Q: The target is 4a-hydroxytetrahydrobiopterin dehydratase: MPFTQEEIEAHLEKLEGWELEEGRWIVRKYNFSSFMKGIAFVDEVAAISEAFNHHPFITIDYKTVTLRLTSWDDGGIMAVDIKEAQQYNEAFEKMRSSH

The starting minibinder is: MSLYIYINYPLPDGKVAKIPIRFDRDPATGRRRMTRLRVRFEGDGFDSDDERYVRAEIELLAEQLARPAR

The predicted pose of the binder on its target:
Amino acid sequence: MPFTQEEIEAHLEKLEGWELEEGRWIVRKYNFSSFMKGIAFVDEVAAISEAFNHHPFITIDYKTVTLRLTSWDDGGIMAVDIKEAQQYNEAFEKMRSSH
Amino acid sequence: MSLYIYINYPLPDGKVAKIPIRFDRDPATGRRRMTRLRVRFEGDGFDSDDERYVRAEIELLAEQLARPAR
């Protein structure tokens, strides 16, 4: 069963930068110093999404990458969406800590 | 599995290329292949040089994203 809005908000308190959108999407924007660094991040996102067999919507506005997640077939946000968002945050942090 | 990426790529003079891209995974090799590309230009004064430039940039991106999943 999809999470209630209250449950989603509780999970989002632990997820840096992710916000609830329209009651059915969780969304985060990631900013990069160059277009190609954003592309490198999208490459990591693609790999993670394949491992989950669950893919976000990806928008690239030059140096800003936006990820949007929902479990469409389940009618809302599921545990997989939260877990996947966590891994995207971890990937982003690893990229920021490398030179 | 299909990967959908929407790119808003700025060009000189305030022009913007809007680029929805679809990749599909070849199950035999694990490589992603670009299976759909549409480039739409917003703003005035686009010409064939602008289009050639954007397409060259997109080909580089497609090559990077065509690598097998890690």

A: All structures and binding effects here are a model's predictions, plausible guesses rather than measurements.

Q: Will the target be bound less tightly after the binder substitutions Y6→Q + L65→Q + A69→T?

A: Yes, less tightly, the model predicts. Binder Y6, in the first strand, pairs its backbone with target I58 and I60 and rests against T59, while the binder's helical L65 contacts target V42 and D43. Glutamines may fill these places poorly, but the variant has no reliable placement, and no single substitution can be blamed.

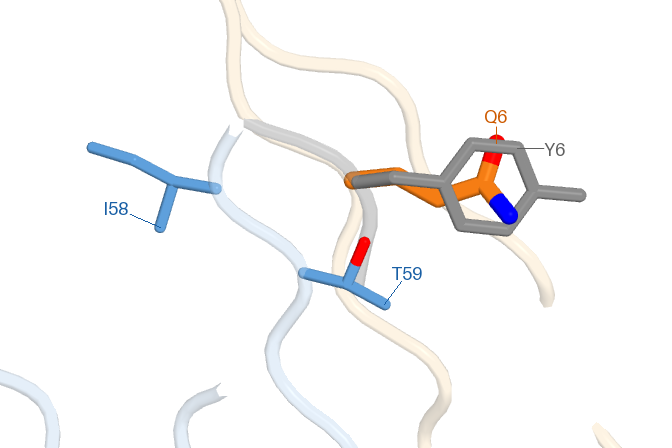
Y6→Q beside target I58 and T59, with the old side chain gray, the new one orange and target residues blue. These views use one predicted model apiece and draw its polar contacts as dashes; a bond that most other predictions lack is treated as absent in the text.

Q: How does L3→I + L61→A + Q64→R look for binding?

A: Promising: predicted binding improves, making this the running best. Binder L3 only grazes the target, whereas I3 settles against target A46, E50 and H55. In the binder's helix, A61 keeps the contact with target I39 and adds F35. R64 also keeps I39, adds A40 and forms a salt bridge with target D43, which binder R70 relinquishes. Closer packing and charge pairing may both contribute.

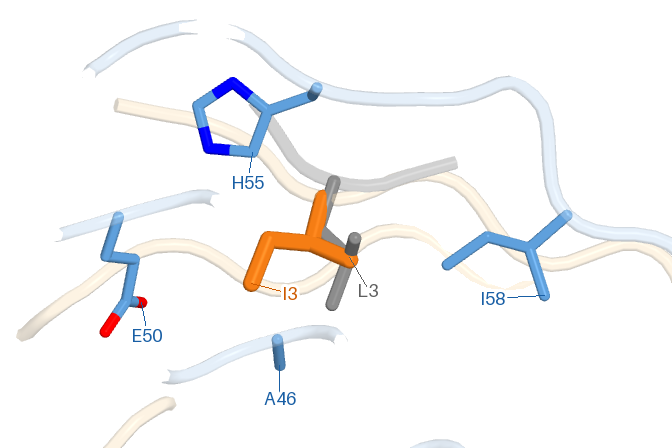
L3→I near target A46, E50, H55 and I58.

Q: In the computational model, does I5→K + R32→Q + R67→Y tighten or loosen the complex?

A: It loosens the modelled complex greatly, leaving no dependable arrangement. Binder I5 lies against target V42, I58 and I60, an oily patch ill suited to lysine's charge. The other substitutions remove arginines that pair with target D43 and, for R32, E50. Any of these could account for the decline.

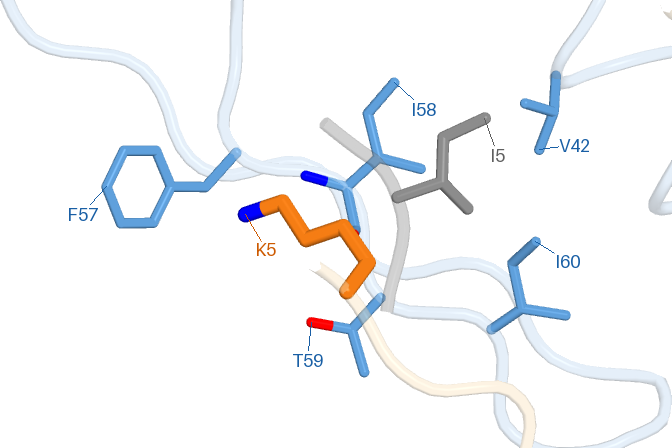
I5→K among target V42, F57, I58, T59 and I60.

Q: Compared with the running best, does L65→K + A69→N bind better?

A: No, predicted binding declines sharply, and the binder's position becomes uncertain. Binder L65 covers target I39, V42 and D43, while the loop residue A69 hardly reaches the target. Lysine might seem a partner for D43, but losing leucine's hydrophobic fit probably matters more.

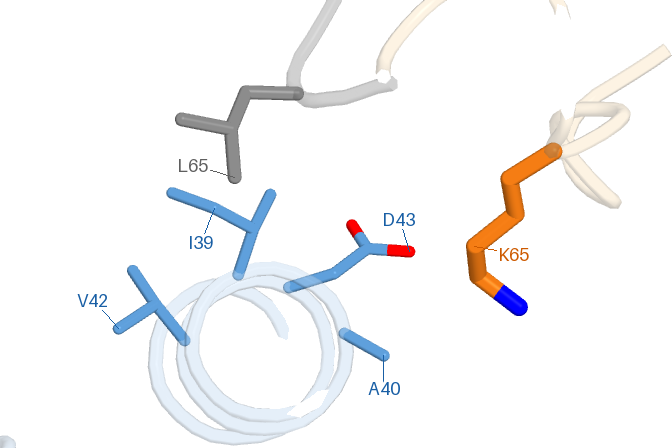
L65→K near target I39, A40, V42 and D43, with the variant overlaid on the earlier pose.

Q: Consider R64→P. Does it raise, lower or preserve binding?

A: It lowers predicted binding severely, with no trustworthy complex emerging. Proline cannot reproduce binder R64's salt bridge to target D43 or its long reach across I39 and A40. Lacking a backbone amide hydrogen, it probably disturbs the binder's helix too.

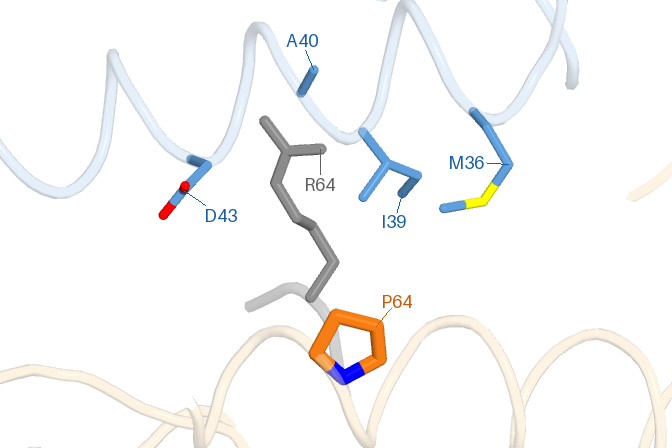
R64→P near target M36, I39, A40 and D43, with the variant overlaid on the earlier pose.

Q: Which direction does binding move with Y9→R?

A: Nowhere; the prediction stays about flat, and Y9 is retained. This first-strand tyrosine touches target F35 and Y62. Arginine keeps only Y62, but binder E57 now meets F35, perhaps compensating.

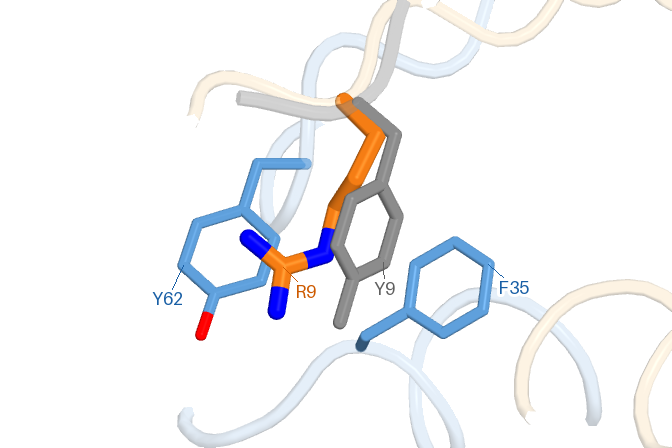
Y9→R beside target F35 and Y62.

Q: Will the target be bound less tightly after I5→W + N8→Y?

A: Yes, far less tightly in the prediction, which finds no convincing placement. Tryptophan may be too bulky for binder I5's seat against target V42, I58 and I60. Binder N8 pairs its backbone with target I60 and Y62 and hydrogen-bonds to D61, an arrangement tyrosine could upset.

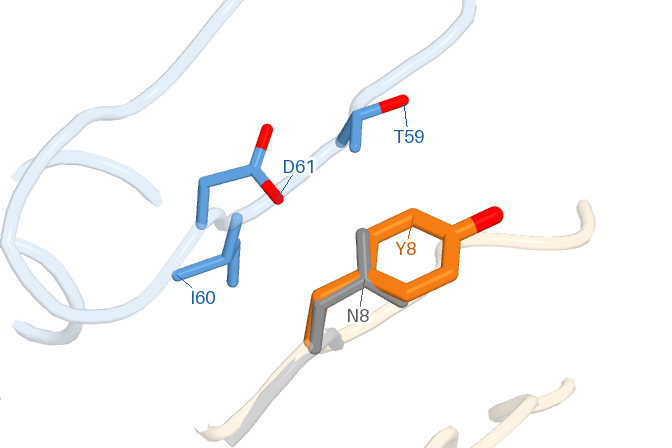
N8→Y near target T59, I60 and D61.

Q: How does D47→T look for binding?

A: Promising: computed binding improves, and the running best now carries T47. Neither residue holds any lasting contact with the target from this binder loop, and binder R70 loses its salt bridge to target E44. The contacts do not explain the gain.

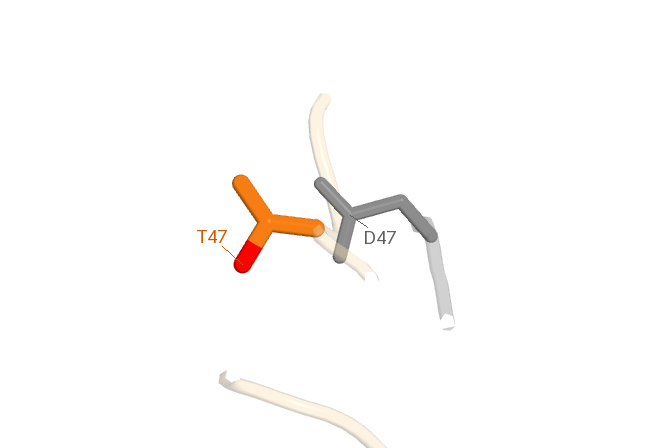
D47→T, with no target residue close enough to show.

Q: Does A69→P tighten or loosen the modelled complex?

A: It loosens it. Binder A69, in the tail after the helix, brushes target D43, and proline makes no persistent contact. A stiffer tail might be responsible, but so faint a contact explains little.

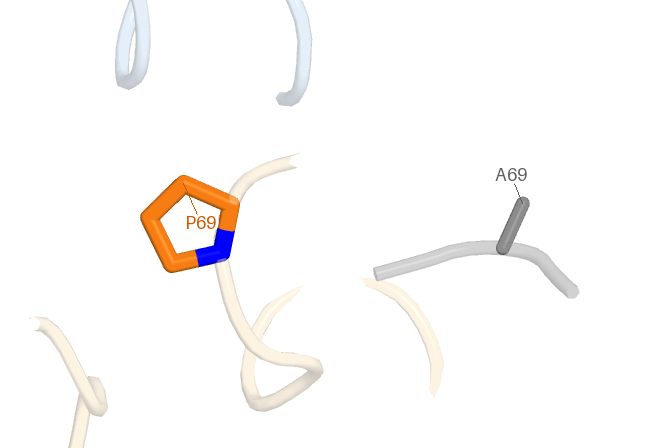
A69→P, with the old binder overlaid on the new pose and no target residue close enough to show.

Q: Does the M1→S + I21→L version improve on the running best?

A: Yes, predicted binding improves, and both substitutions are kept. At the binder's tip, serine touches target H55 more lightly than methionine does. Position 21, in the second strand, stays off the interface. Binder R64 adds packing against target D43, but the source of the benefit is unclear.

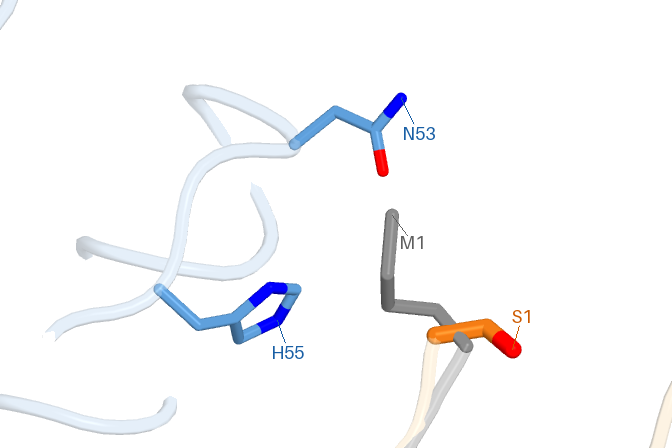
M1→S near target N53 and H55.

Q: Consider F23→L + A69→P. What happens to binding?

A: It falls in the model. Neither new residue engages the target, and binder R64 shifts its packing from target D43 to A40. The proline is unfavorable alone, so the second-strand substitution F23→L need not be at fault.

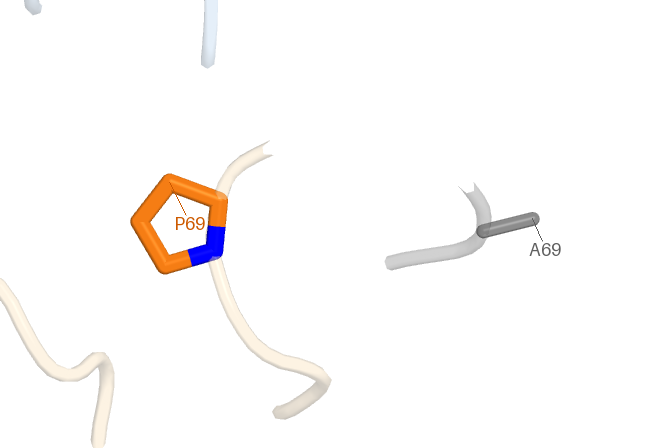
A69→P, with the old binder overlaid on the new pose and no target residue within range.

Q: Which direction does binding move with E57→F + L65→N?

A: Steeply downward in the prediction, with no well-defined complex. The binder's helical E57 only skims target F35 and M36, whereas L65 sits firmly against I39, V42 and D43. Every polar replacement for L65 so far accompanies a decline, suggesting a need for hydrophobicity, though none comes alone.

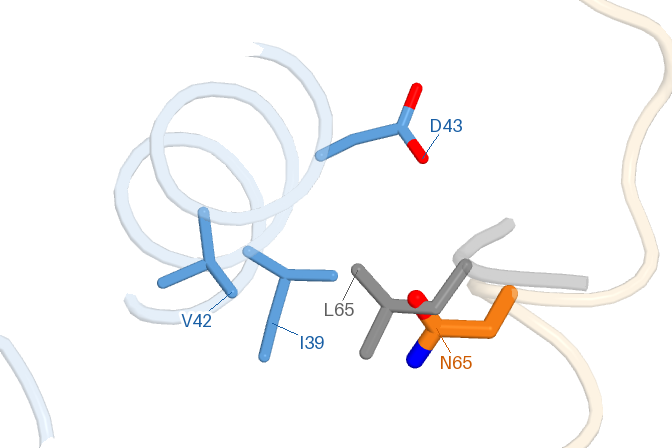
L65→N beside target I39, V42 and D43.

Q: Will the target be bound less tightly after P20→I + A56→R?

A: No, more tightly according to the model, so this becomes the running best. Neither binder position contacts the target steadily, before or after. However, binder R67 gains a salt bridge to target D43, and R64's packing moves from D43 to A40. Isoleucine suits a strand better than proline, so the effect may come through the binder's fold.

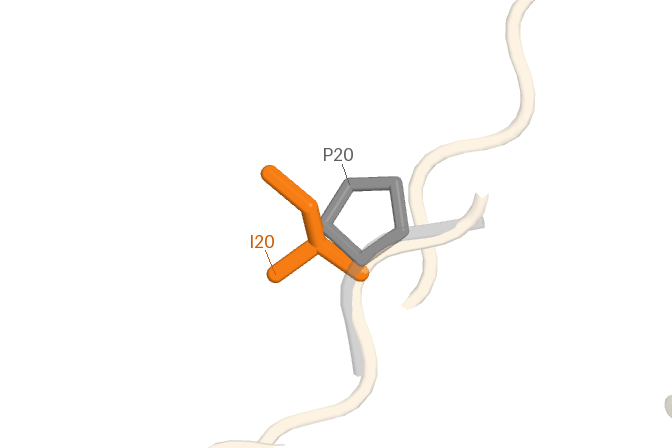
P20→I, with no target residue close enough to show.

Q: How does D44→E + A69→P look for binding?

A: Unremarkable, with predicted binding essentially unchanged, so neither is adopted. Both binder loop positions remain off the interface, although binder R67 loses its bridge to target D43. The contacts do not reveal why proline is tolerated this time.

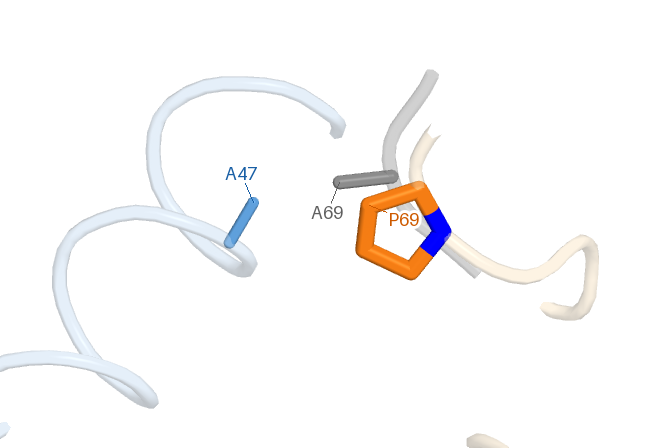
A69→P near target A47.

Q: Does V16→S + R36→V tighten or loosen the modelled complex?

A: It loosens it substantially. These positions, in the binder's second and third strands, have no stable target contact in either version. Yet binder I3 loses target E50, R32 loses A46, and N8 loses its hydrogen bond to D61. The substitutions may disturb the sheet that positions those residues.

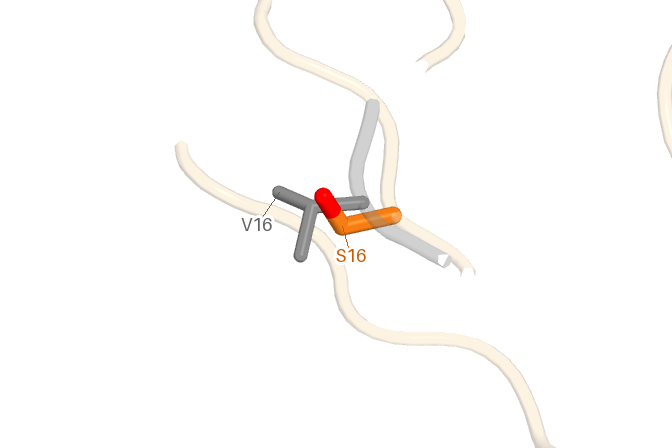
V16→S, with no target residue close enough to show.

Q: Compared with the running best, does R32→Y + A69→M bind better?

A: No, predicted binding is much weaker. From the third strand, binder R32 forms salt bridges with target D43 and E50 and leans on A46 and E50. Tyrosine retains only the packing against E50, which binder I3 now loses, and M69 stays clear of the target. Binder R70 picks up D43, apparently too little to replace the missing charge.

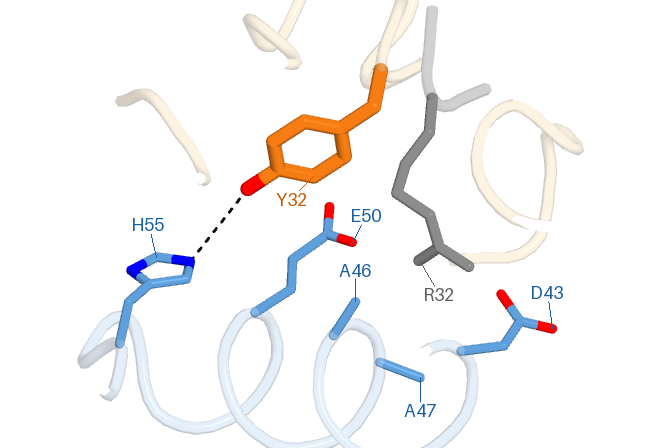
R32→Y near target D43, A46, A47, E50 and H55.

Q: Consider I5→E + I7→W. Does it raise, lower or preserve binding?

A: It lowers computed binding drastically, and no credible placement remains. Glutamate would bring charge to binder I5's hydrophobic site on target V42, I58 and I60. Tryptophan may crowd target F35 and I60, where binder I7 fits. Their separate effects are unknown.

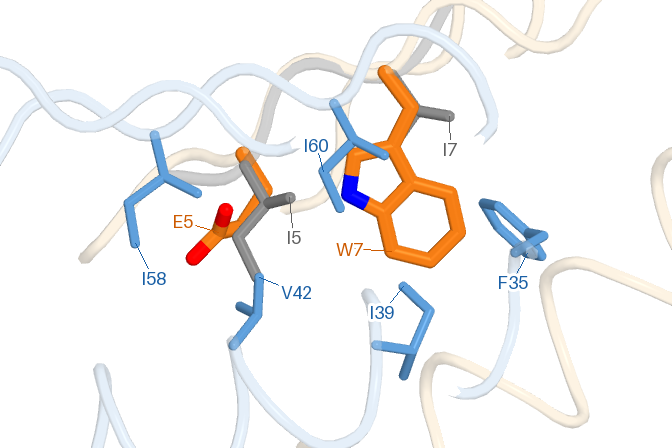
I5→E + I7→W near target F35, I39, V42, I58 and I60, with the variant overlaid on the earlier pose.

Q: Which design is best overall?

A: The one carrying M1→S + L3→I + P20→I + I21→L + D47→T + A56→R + L61→A + Q64→R. It has a confidently modelled interface and far better predicted binding than the start: SSIYIYINYPLPDGKVAKIILRFDRDPATGRRRMTRLRVRFEGDGFTSDDERYVRREIELAAERLARPAR

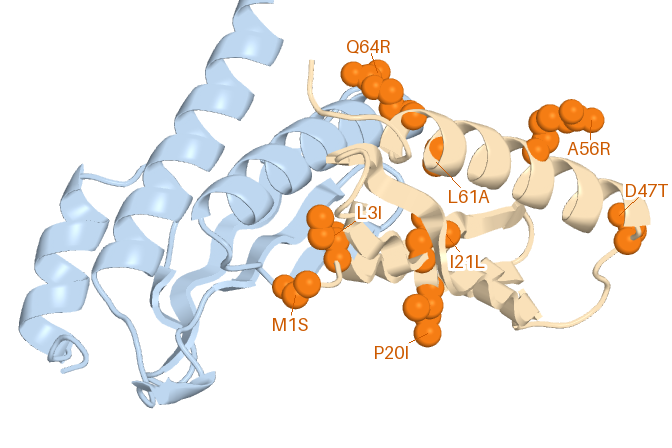
The final complex, with the target pale blue, the binder pale orange and side chains that differ from the start as orange spheres.

Q: What does this target want from a binder?

A: The predictions favor a strand whose backbone, at binder positions 6 and 8, pairs with target I58, I60 and Y62, with N8 also hydrogen-bonding to target D61. Medium-sized hydrophobic side chains suit binder positions 3, 5, 7 and 65, and alanine fits at 61. Together these cover target F35, I39, V42, A46, I58 and I60. Arginines at binder 32 and 64, joined by 67, complement target D43, with R32 also reaching E50. Position 9 accepts tyrosine or arginine.

The predictions disfavor proline at 64 and, less consistently, at 69. Combined substitutions also suggest avoiding charge or bulk at 5, bulky aromatics at 7 and 8, polar residues at 65 and the loss of R32. Positions away from the interface can shift predicted binding either way, so the supporting fold deserves attention too.